# Fitting a nanobody to a Treponema Rrf2 regulator

A leucine on a target loop meets the nanobody's CDR1, CDR2 and framework at once. Around it lie a glycine-containing loop, a short strand and helices bearing charged side chains. The target is an Rrf2 family transcriptional regulator from an unclassified Treponema.

Target sequence: MVSAGTKYGLRFAVELAIRWGEGPIDAASAAKKRGIPESYLRKIASALRKTGLVAADRGQAGGYRLNLPPSSISVLDIYDALETPGSVPAGKPDPVDACWESFERELRERLGGTSLEDIARSFPEGPSDWNI

Starting nanobody: QVQLVESGGGVVQAGGSLRLSCAASGSNVIINLMAWYRQAPGNVRRLVAAISEDERIKNYEDSVRGRFTISRDNAENTVSLQMNSLKPEDTAIYYCNVAYDYKDTGGSGSSWGQGTQVTVSS

Predicted starting complex, target first:
Amino acid sequence: MVSAGTKYGLRFAVELAIRWGEGPIDAASAAKKRGIPESYLRKIASALRKTGLVAADRGQAGGYRLNLPPSSISVLDIYDALETPGSVPAGKPDPVDACWESFERELRERLGGTSLEDIARSFPEGPSDWNI
Amino acid sequence: QVQLVESGGGVVQAGGSLRLSCAASGSNVIINLMAWYRQAPGNVRRLVAAISEDERIKNYEDSVRGRFTISRDNAENTVSLQMNSLKPEDTAIYYCNVAYDYKDTGGSGSSWGQGTQVTVSS
């Protein structure tokens, strides 16, 4: 299962992708538009900035933008920025852990195959003009 | 503000190799992301490759995957692009780009190099 924080983080990143090229986007506005609780915003913004995927502009409430085109950012990039690795027992491998590692490997492959642009194209107000 | 100096462009025959380099200089910044873009005549500037400070992000345009390798030296704040198996369609002006955070103010910025010409002859 993907954490709620990671799901909300993806919503935030996709909103920035939908509005790609519009300049900095107000975080509270993006959160309201995508139904992101304010309690998650600071963690999401901090994590995405640390990776260099998101920039924060100075000023009033501050605005956010992507540092790469949406087609160049995968869902896996967002997942890795926000998902906290589960506890892994130290020591010997266990067949149950190997099973979970296999599922996670398949998930990662799928997440890496989907870009923010791919998701943004599903929105009617999205960046269809950028892709014509 | 971060200043960028690109080098390594030139003319090469198809199948050849070139290595681009870009040195970033600036005080009180953390350079989160370094990238190479290219612009062929009559086209828009497009991402070629990007690399994050911890290298967890290392993304390539599909047409260069397997032929180009991006790398960075964090001690020297340089990014390099090793370009192998060059094709005439790789001919373009290549631009270095960095995204950074200011340490003292917490804001962000980005800078572009002036561009370096790469010409691949058949």

All structures and binding outcomes here are computed, and none has been measured. Numbering runs sequentially along each chain, without an antibody scheme.

That leucine is Leu68, initially touched by the binder's Leu33, Leu47 and Ala50. In CDR3, Ser108 hydrogen-bonds to the target strand at Ala56, and Asp101 pairs with target Arg49. Each trial modifies the best design so far, called the parent.

## Trial 1: G107Y

G107Y improves predicted binding and is carried forward. The CDR3 glycine only grazes the target, whereas tyrosine lies against its Ala56, Asp57 and Arg58. The ring probably covers unused surface, outweighing binder Ile57's lost contact with target Thr51.

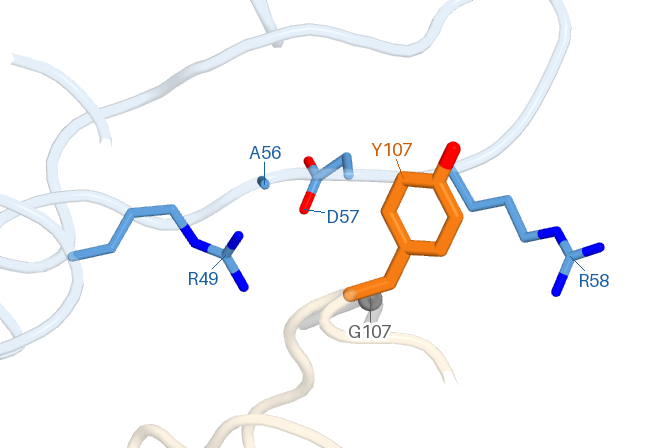
G107Y, with the old residue gray, the new one orange and target Arg49, Ala56, Asp57 and Arg58 blue. Here and below, any dashes link polar atoms that lie close in one sampled model; only those that persist from model to model count as bonds in the text.

## Trial 2: Y107E

Y107E gives a poorer predicted binder. Glutamate still reaches target Arg58 but leaves Ala56 and Asp57. It lacks the ring's broad face, and its charge may sit badly near that aspartate.

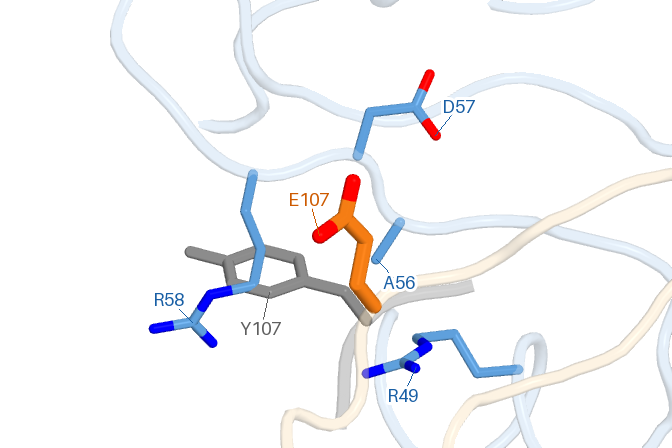
Y107E beside target Arg49, Ala56, Asp57 and Arg58.

## Trial 3: N32H+R56H+S108I

N32H+R56H+S108I is predicted to be severely damaging. In the parent, these positions meet target Gly52, Asp80 and the Ala55–Ala56 strand, respectively. The variant cannot be placed reliably, so crowding of the strand by isoleucine is only one possible cause.

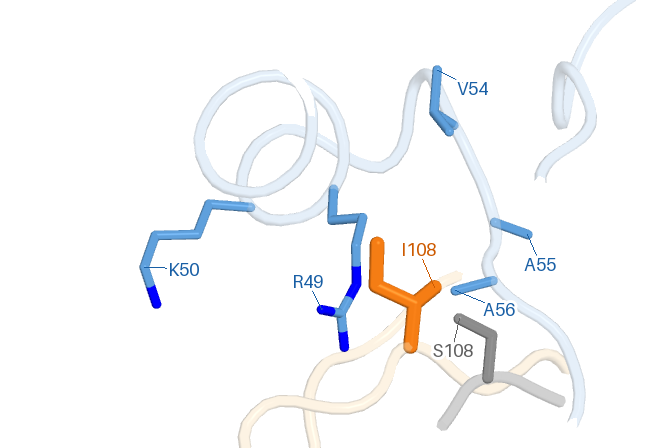
S108I near target Val54, Ala55 and Ala56.

## Trial 4: E53L+Y107G+S108Y

With E53L+Y107G+S108Y, predicted binding is greatly reduced. Binder position 53 makes no lasting contact either way, and Gly107 gives up the ring's packing. Tyr108 gains a hydrogen bond to target Asn67 but loses those to Ala56, while binder Ala99 leaves Asn67. Both CDR3 replacements plausibly loosen the hold on the strand.

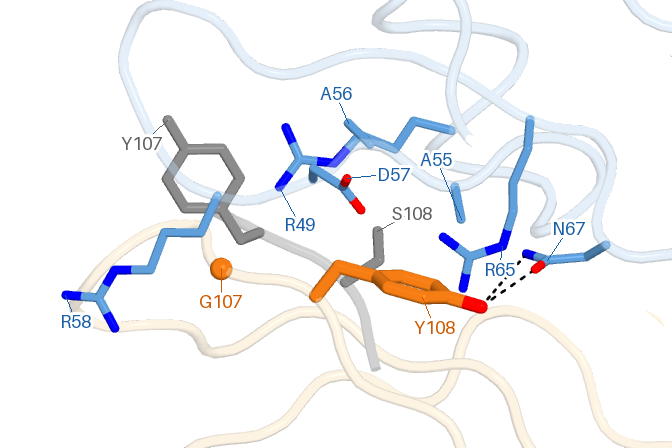
S108Y and Y107G with target Ala55, Ala56, Arg58 and Asn67.

## Trial 5: S108T

S108T makes the nanobody less likely to bind, by the model. Threonine keeps the hydrogen bonds to target Ala56 but no longer packs against it. Elsewhere, binder Asn32 leaves target Gly52 and binder Ile57 regains target Thr51, suggesting that one extra methyl shifts how the nanobody sits.

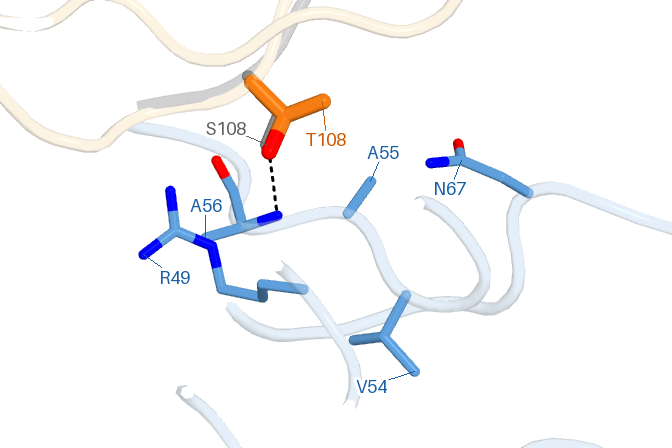
S108T beside target Ala55, Ala56 and Asn67.

## Trial 6: A50D

A50D is predicted to be strongly deleterious. The CDR2 alanine rests on target Leu68, and the variant yields no dependable complex. A carboxylate here would probably have to shed water against a hydrocarbon that offers nothing in return.

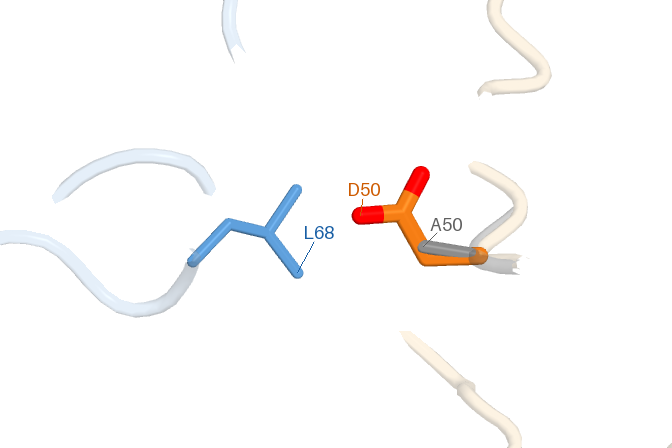
A50D, laid onto the parent's pose, beside target Leu68.

## Trial 7: N32H+L33K+A99V

N32H+L33K+A99V is a far poorer predicted binder. The original residues cover target Gly52, Leu68 and Asn67, but the variant's placement is uncertain. Lysine's charge beside the target leucine is a reasonable suspect, though it is not tested alone.

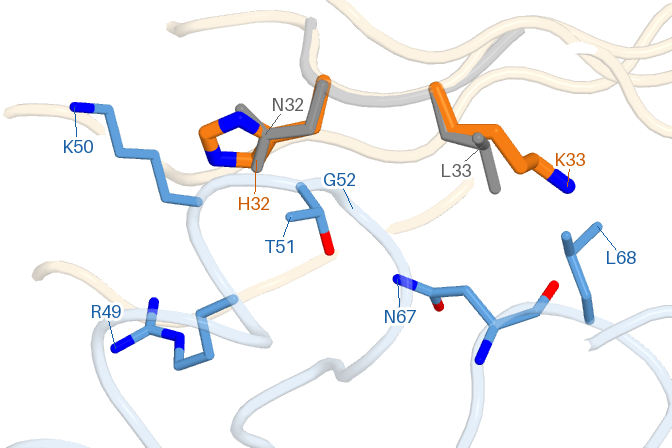
L33K and N32H, superposed on the parent's pose, near target Gly52 and Leu68.

## Trial 8: R56N

R56N leaves predicted binding essentially unchanged, and the parent stays. The CDR2 arginine's hydrogen bond to the backbone of target Asp80 disappears, as does binder Ile57's contact with target Asp77. Asparagine finds no steady partner, so that bond appears dispensable.

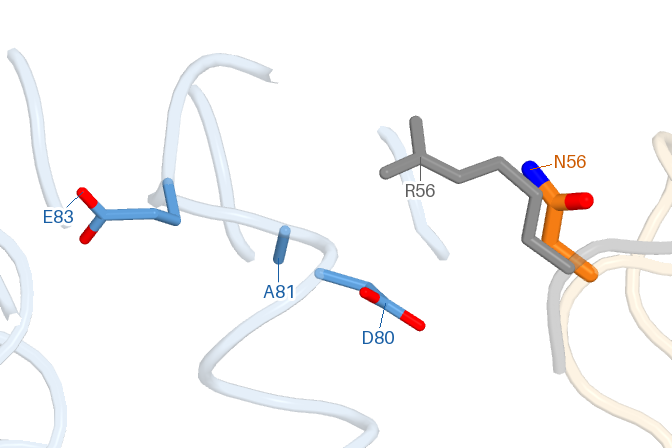
R56N near target Asp80, Ala81 and Glu83.

## Trial 9: N32L+N59F

N32L+N59F is predicted to be beneficial and becomes the parent. Leu32 in CDR1 keeps the contact with target Gly52. Phe59 in CDR2 gives up hydrogen bonds to target Ser72 and Asp77 and leans on Ser72 instead. Nonpolar burial may be worth more than bonds that water can also supply, but neither replacement can be credited separately.

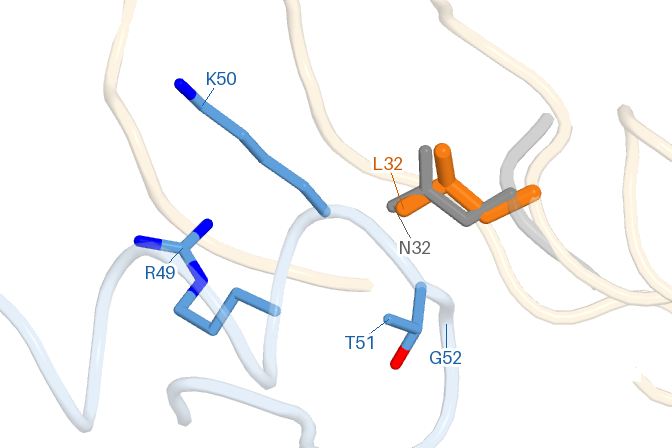
N32L beside target Lys50, Thr51 and Gly52.

## Trial 10: L32V+S52G+Y107D

Predicted binding is reduced by L32V+S52G+Y107D. Val32 still meets target Gly52, while binder position 52 loses its faint touch on target Thr51. Asp107 forms a salt bridge with target Arg58 but abandons Ala56 and Asp57. As with glutamate, an acid seems a poor exchange for the ring.

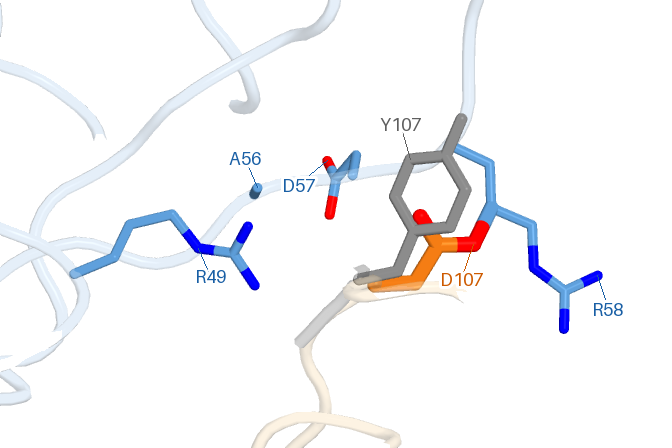
Y107D with target Ala56, Asp57 and Arg58.

## Trial 11: L32N+F59N+Y107S

L32N+F59N+Y107S is much less likely to bind, by the model. The restored asparagines hydrogen-bond to target Arg49, Ser72 and Asp77, while Ser107 reaches only target Arg58. Framework Val44 also loses target Ile132. The polar bonds apparently fail to repay the lost packing.

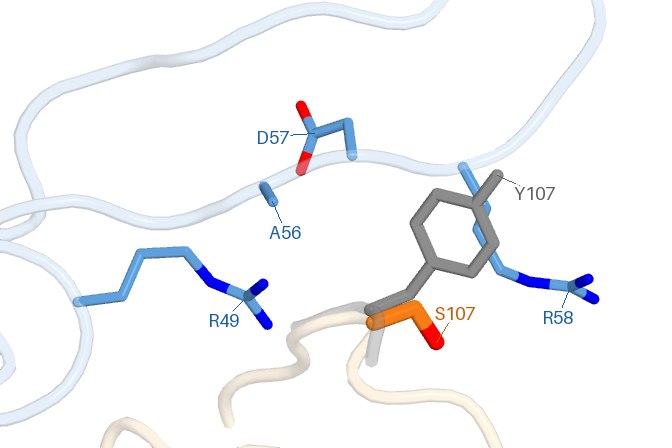
Y107S near target Ala56, Asp57 and Arg58.

## Trial 12: L33T+Y107Q

The model finds L33T+Y107Q highly damaging. It removes both the leucine lying on target Gly52 and Leu68 and the ring lying along the strand. Without a trustworthy pose, the loss cannot be divided between them.

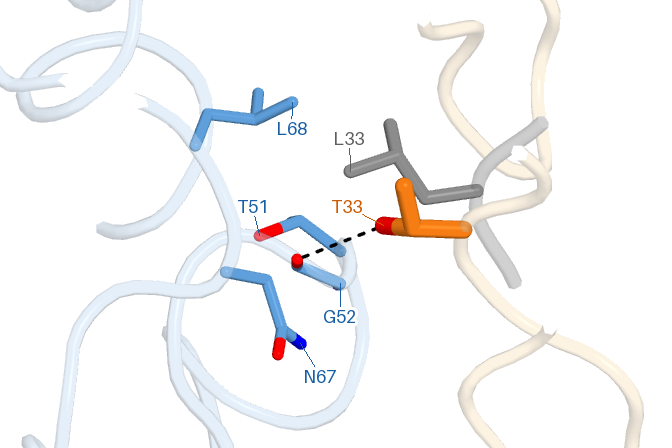
L33T near target Gly52, Asn67 and Leu68.

## Trial 13: L32N+Y107S

L32N+Y107S sharply reduces predicted binding. Asn32 touches target Gly52 and bonds to the backbone of Arg49, but Ser107 hardly reaches the target. Phe59 is retained this time, and evidently cannot compensate for the pair.

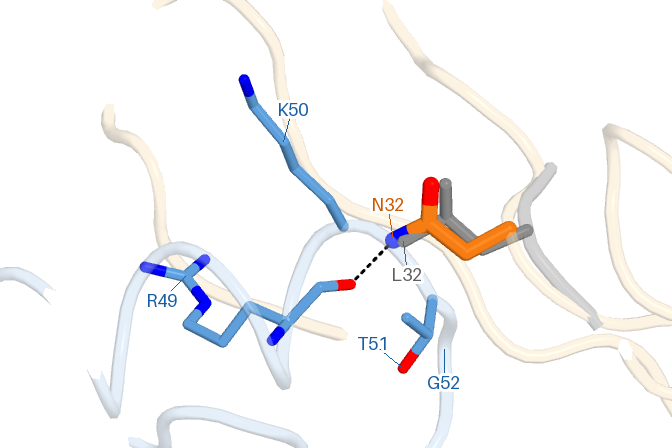
L32N beside target Arg49 and Gly52.

## Trial 14: L33H+G106Y

L33H+G106Y yields a much poorer predicted binder, with no reliable arrangement to inspect. Histidine would bring polarity toward target Leu68. Tyrosine might distort CDR3 where the Gly106 backbone bonds to target Arg49, since glycine allows conformations that other residues resist.

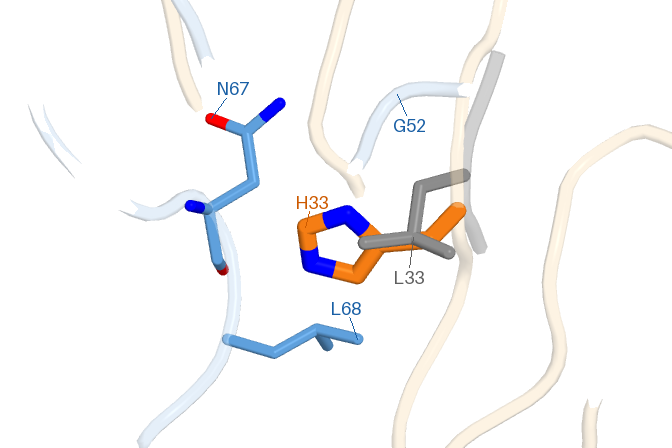
L33H with target Gly52, Asn67 and Leu68.

## Trial 15: R56K+S108K

R56K+S108K is predicted to be very deleterious, and its binding geometry is unresolved. Because binder position 56 tolerates asparagine, suspicion falls on Lys108, a long charged chain where serine fits closely against target Ala55 and Ala56.

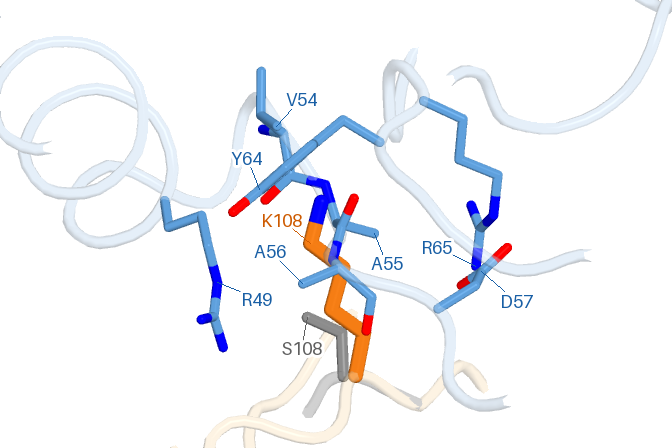
S108K, laid onto the parent's pose, near target Arg49, Ala55 and Ala56.

## Trial 16: L33V

L33V reduces predicted binding. Valine keeps target Leu68 but no longer reaches Gly52. Binder Leu47 and Ala50 lose Leu68 as binder Ile57 picks it up, so the shorter side chain seems to rearrange the whole nonpolar patch.

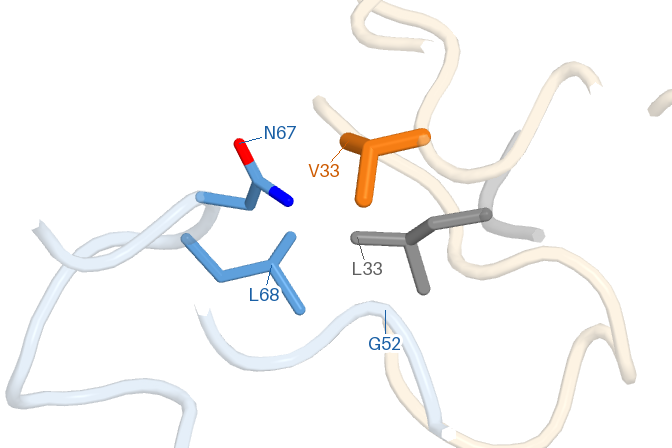
L33V beside target Gly52, Asn67 and Leu68.

## Trial 17: L33I+S52N+I57Y

L33I+S52N+I57Y is a better predicted binder and takes over as parent. Ile33 preserves the contacts with target Gly52 and Leu68. In CDR2, Asn52 bonds to the backbone of target Thr51, which serine only brushed. Tyr57 keeps target Leu53 and Asp77, trades Thr51 for Leu68, and hydrogen-bonds to Ser72's backbone and side chain. Binder Ser108 also gains a bond to target Arg49 while losing its packing against Ala56. Combining burial with hydrogen bonds probably helps, though individual shares are unknown.

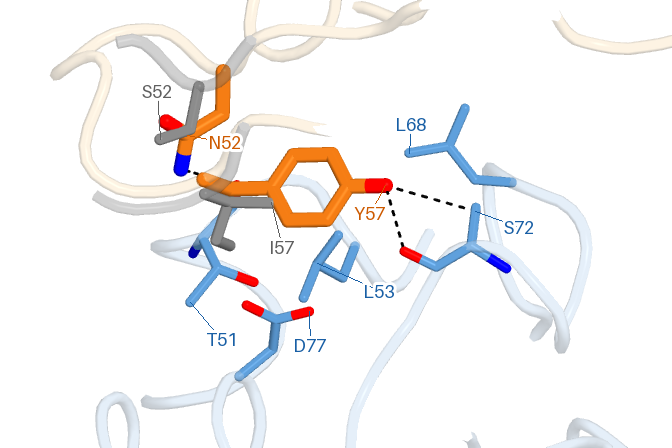
I57Y and S52N with target Thr51, Leu53, Leu68, Ser72 and Asp77.

## Trial 18: I33M+A99I+Y107R

I33M+A99I+Y107R is predicted to be damaging. Met33 adds target Leu53 and Ile99 stays on target Asn67, but Arg107 merely skims target Gly59. Binder Leu47 and Ala50 lose target Pro69 and Leu68, respectively. Losing the ring again is a likely contributor.

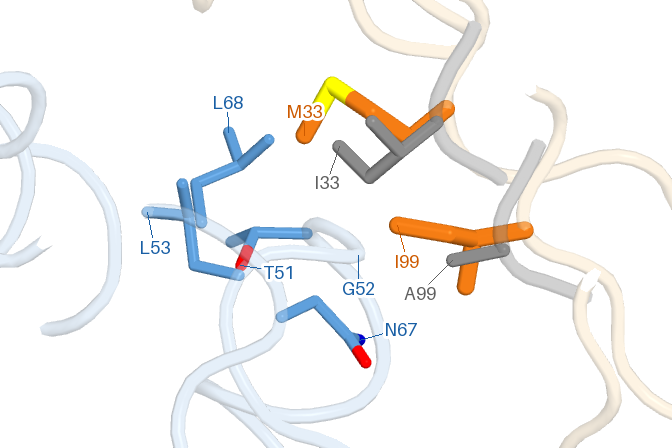
I33M and A99I near target Gly52, Leu53, Asn67 and Leu68.

## What this target wants

The best design carries N32L+L33I+S52N+I57Y+N59F+G107Y. It is a far better predicted binder than the start, with a confidently modelled interface.

Final nanobody: QVQLVESGGGVVQAGGSLRLSCAASGSNVIILIMAWYRQAPGNVRRLVAAINEDERYKFYEDSVRGRFTISRDNAENTVSLQMNSLKPEDTAIYYCNVAYDYKDTGYSGSSWGQGTQVTVSS

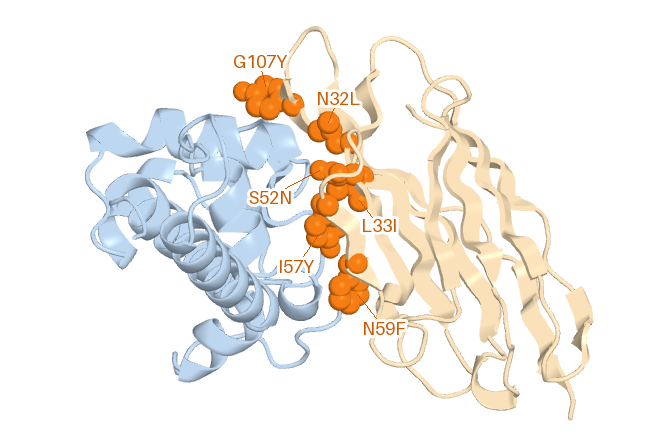
The final complex, with the target pale blue, the binder pale orange and side chains that differ from the start as orange spheres.

The predictions favor a nonpolar cover for target Leu68: isoleucine or leucine at binder position 33, long enough to reach target Gly52, alongside the binder's Leu47 and Ala50. Around it they favor Leu32 with Phe59 for packing, and Asn52 with Tyr57 for hydrogen bonds, although these gains are seen only in combinations.

Along the target strand, they favor tyrosine at 107, the only replacement to help on its own, and a small serine at 108. Binder Asp101 and Gly106 engage target Arg49, though neither is varied alone, while the Arg56 contact appears optional.

The model argues against charge or polarity at binder positions 33 and 50, shortening 33, enlarging 108 and giving up the ring at 107, even for a salt bridge.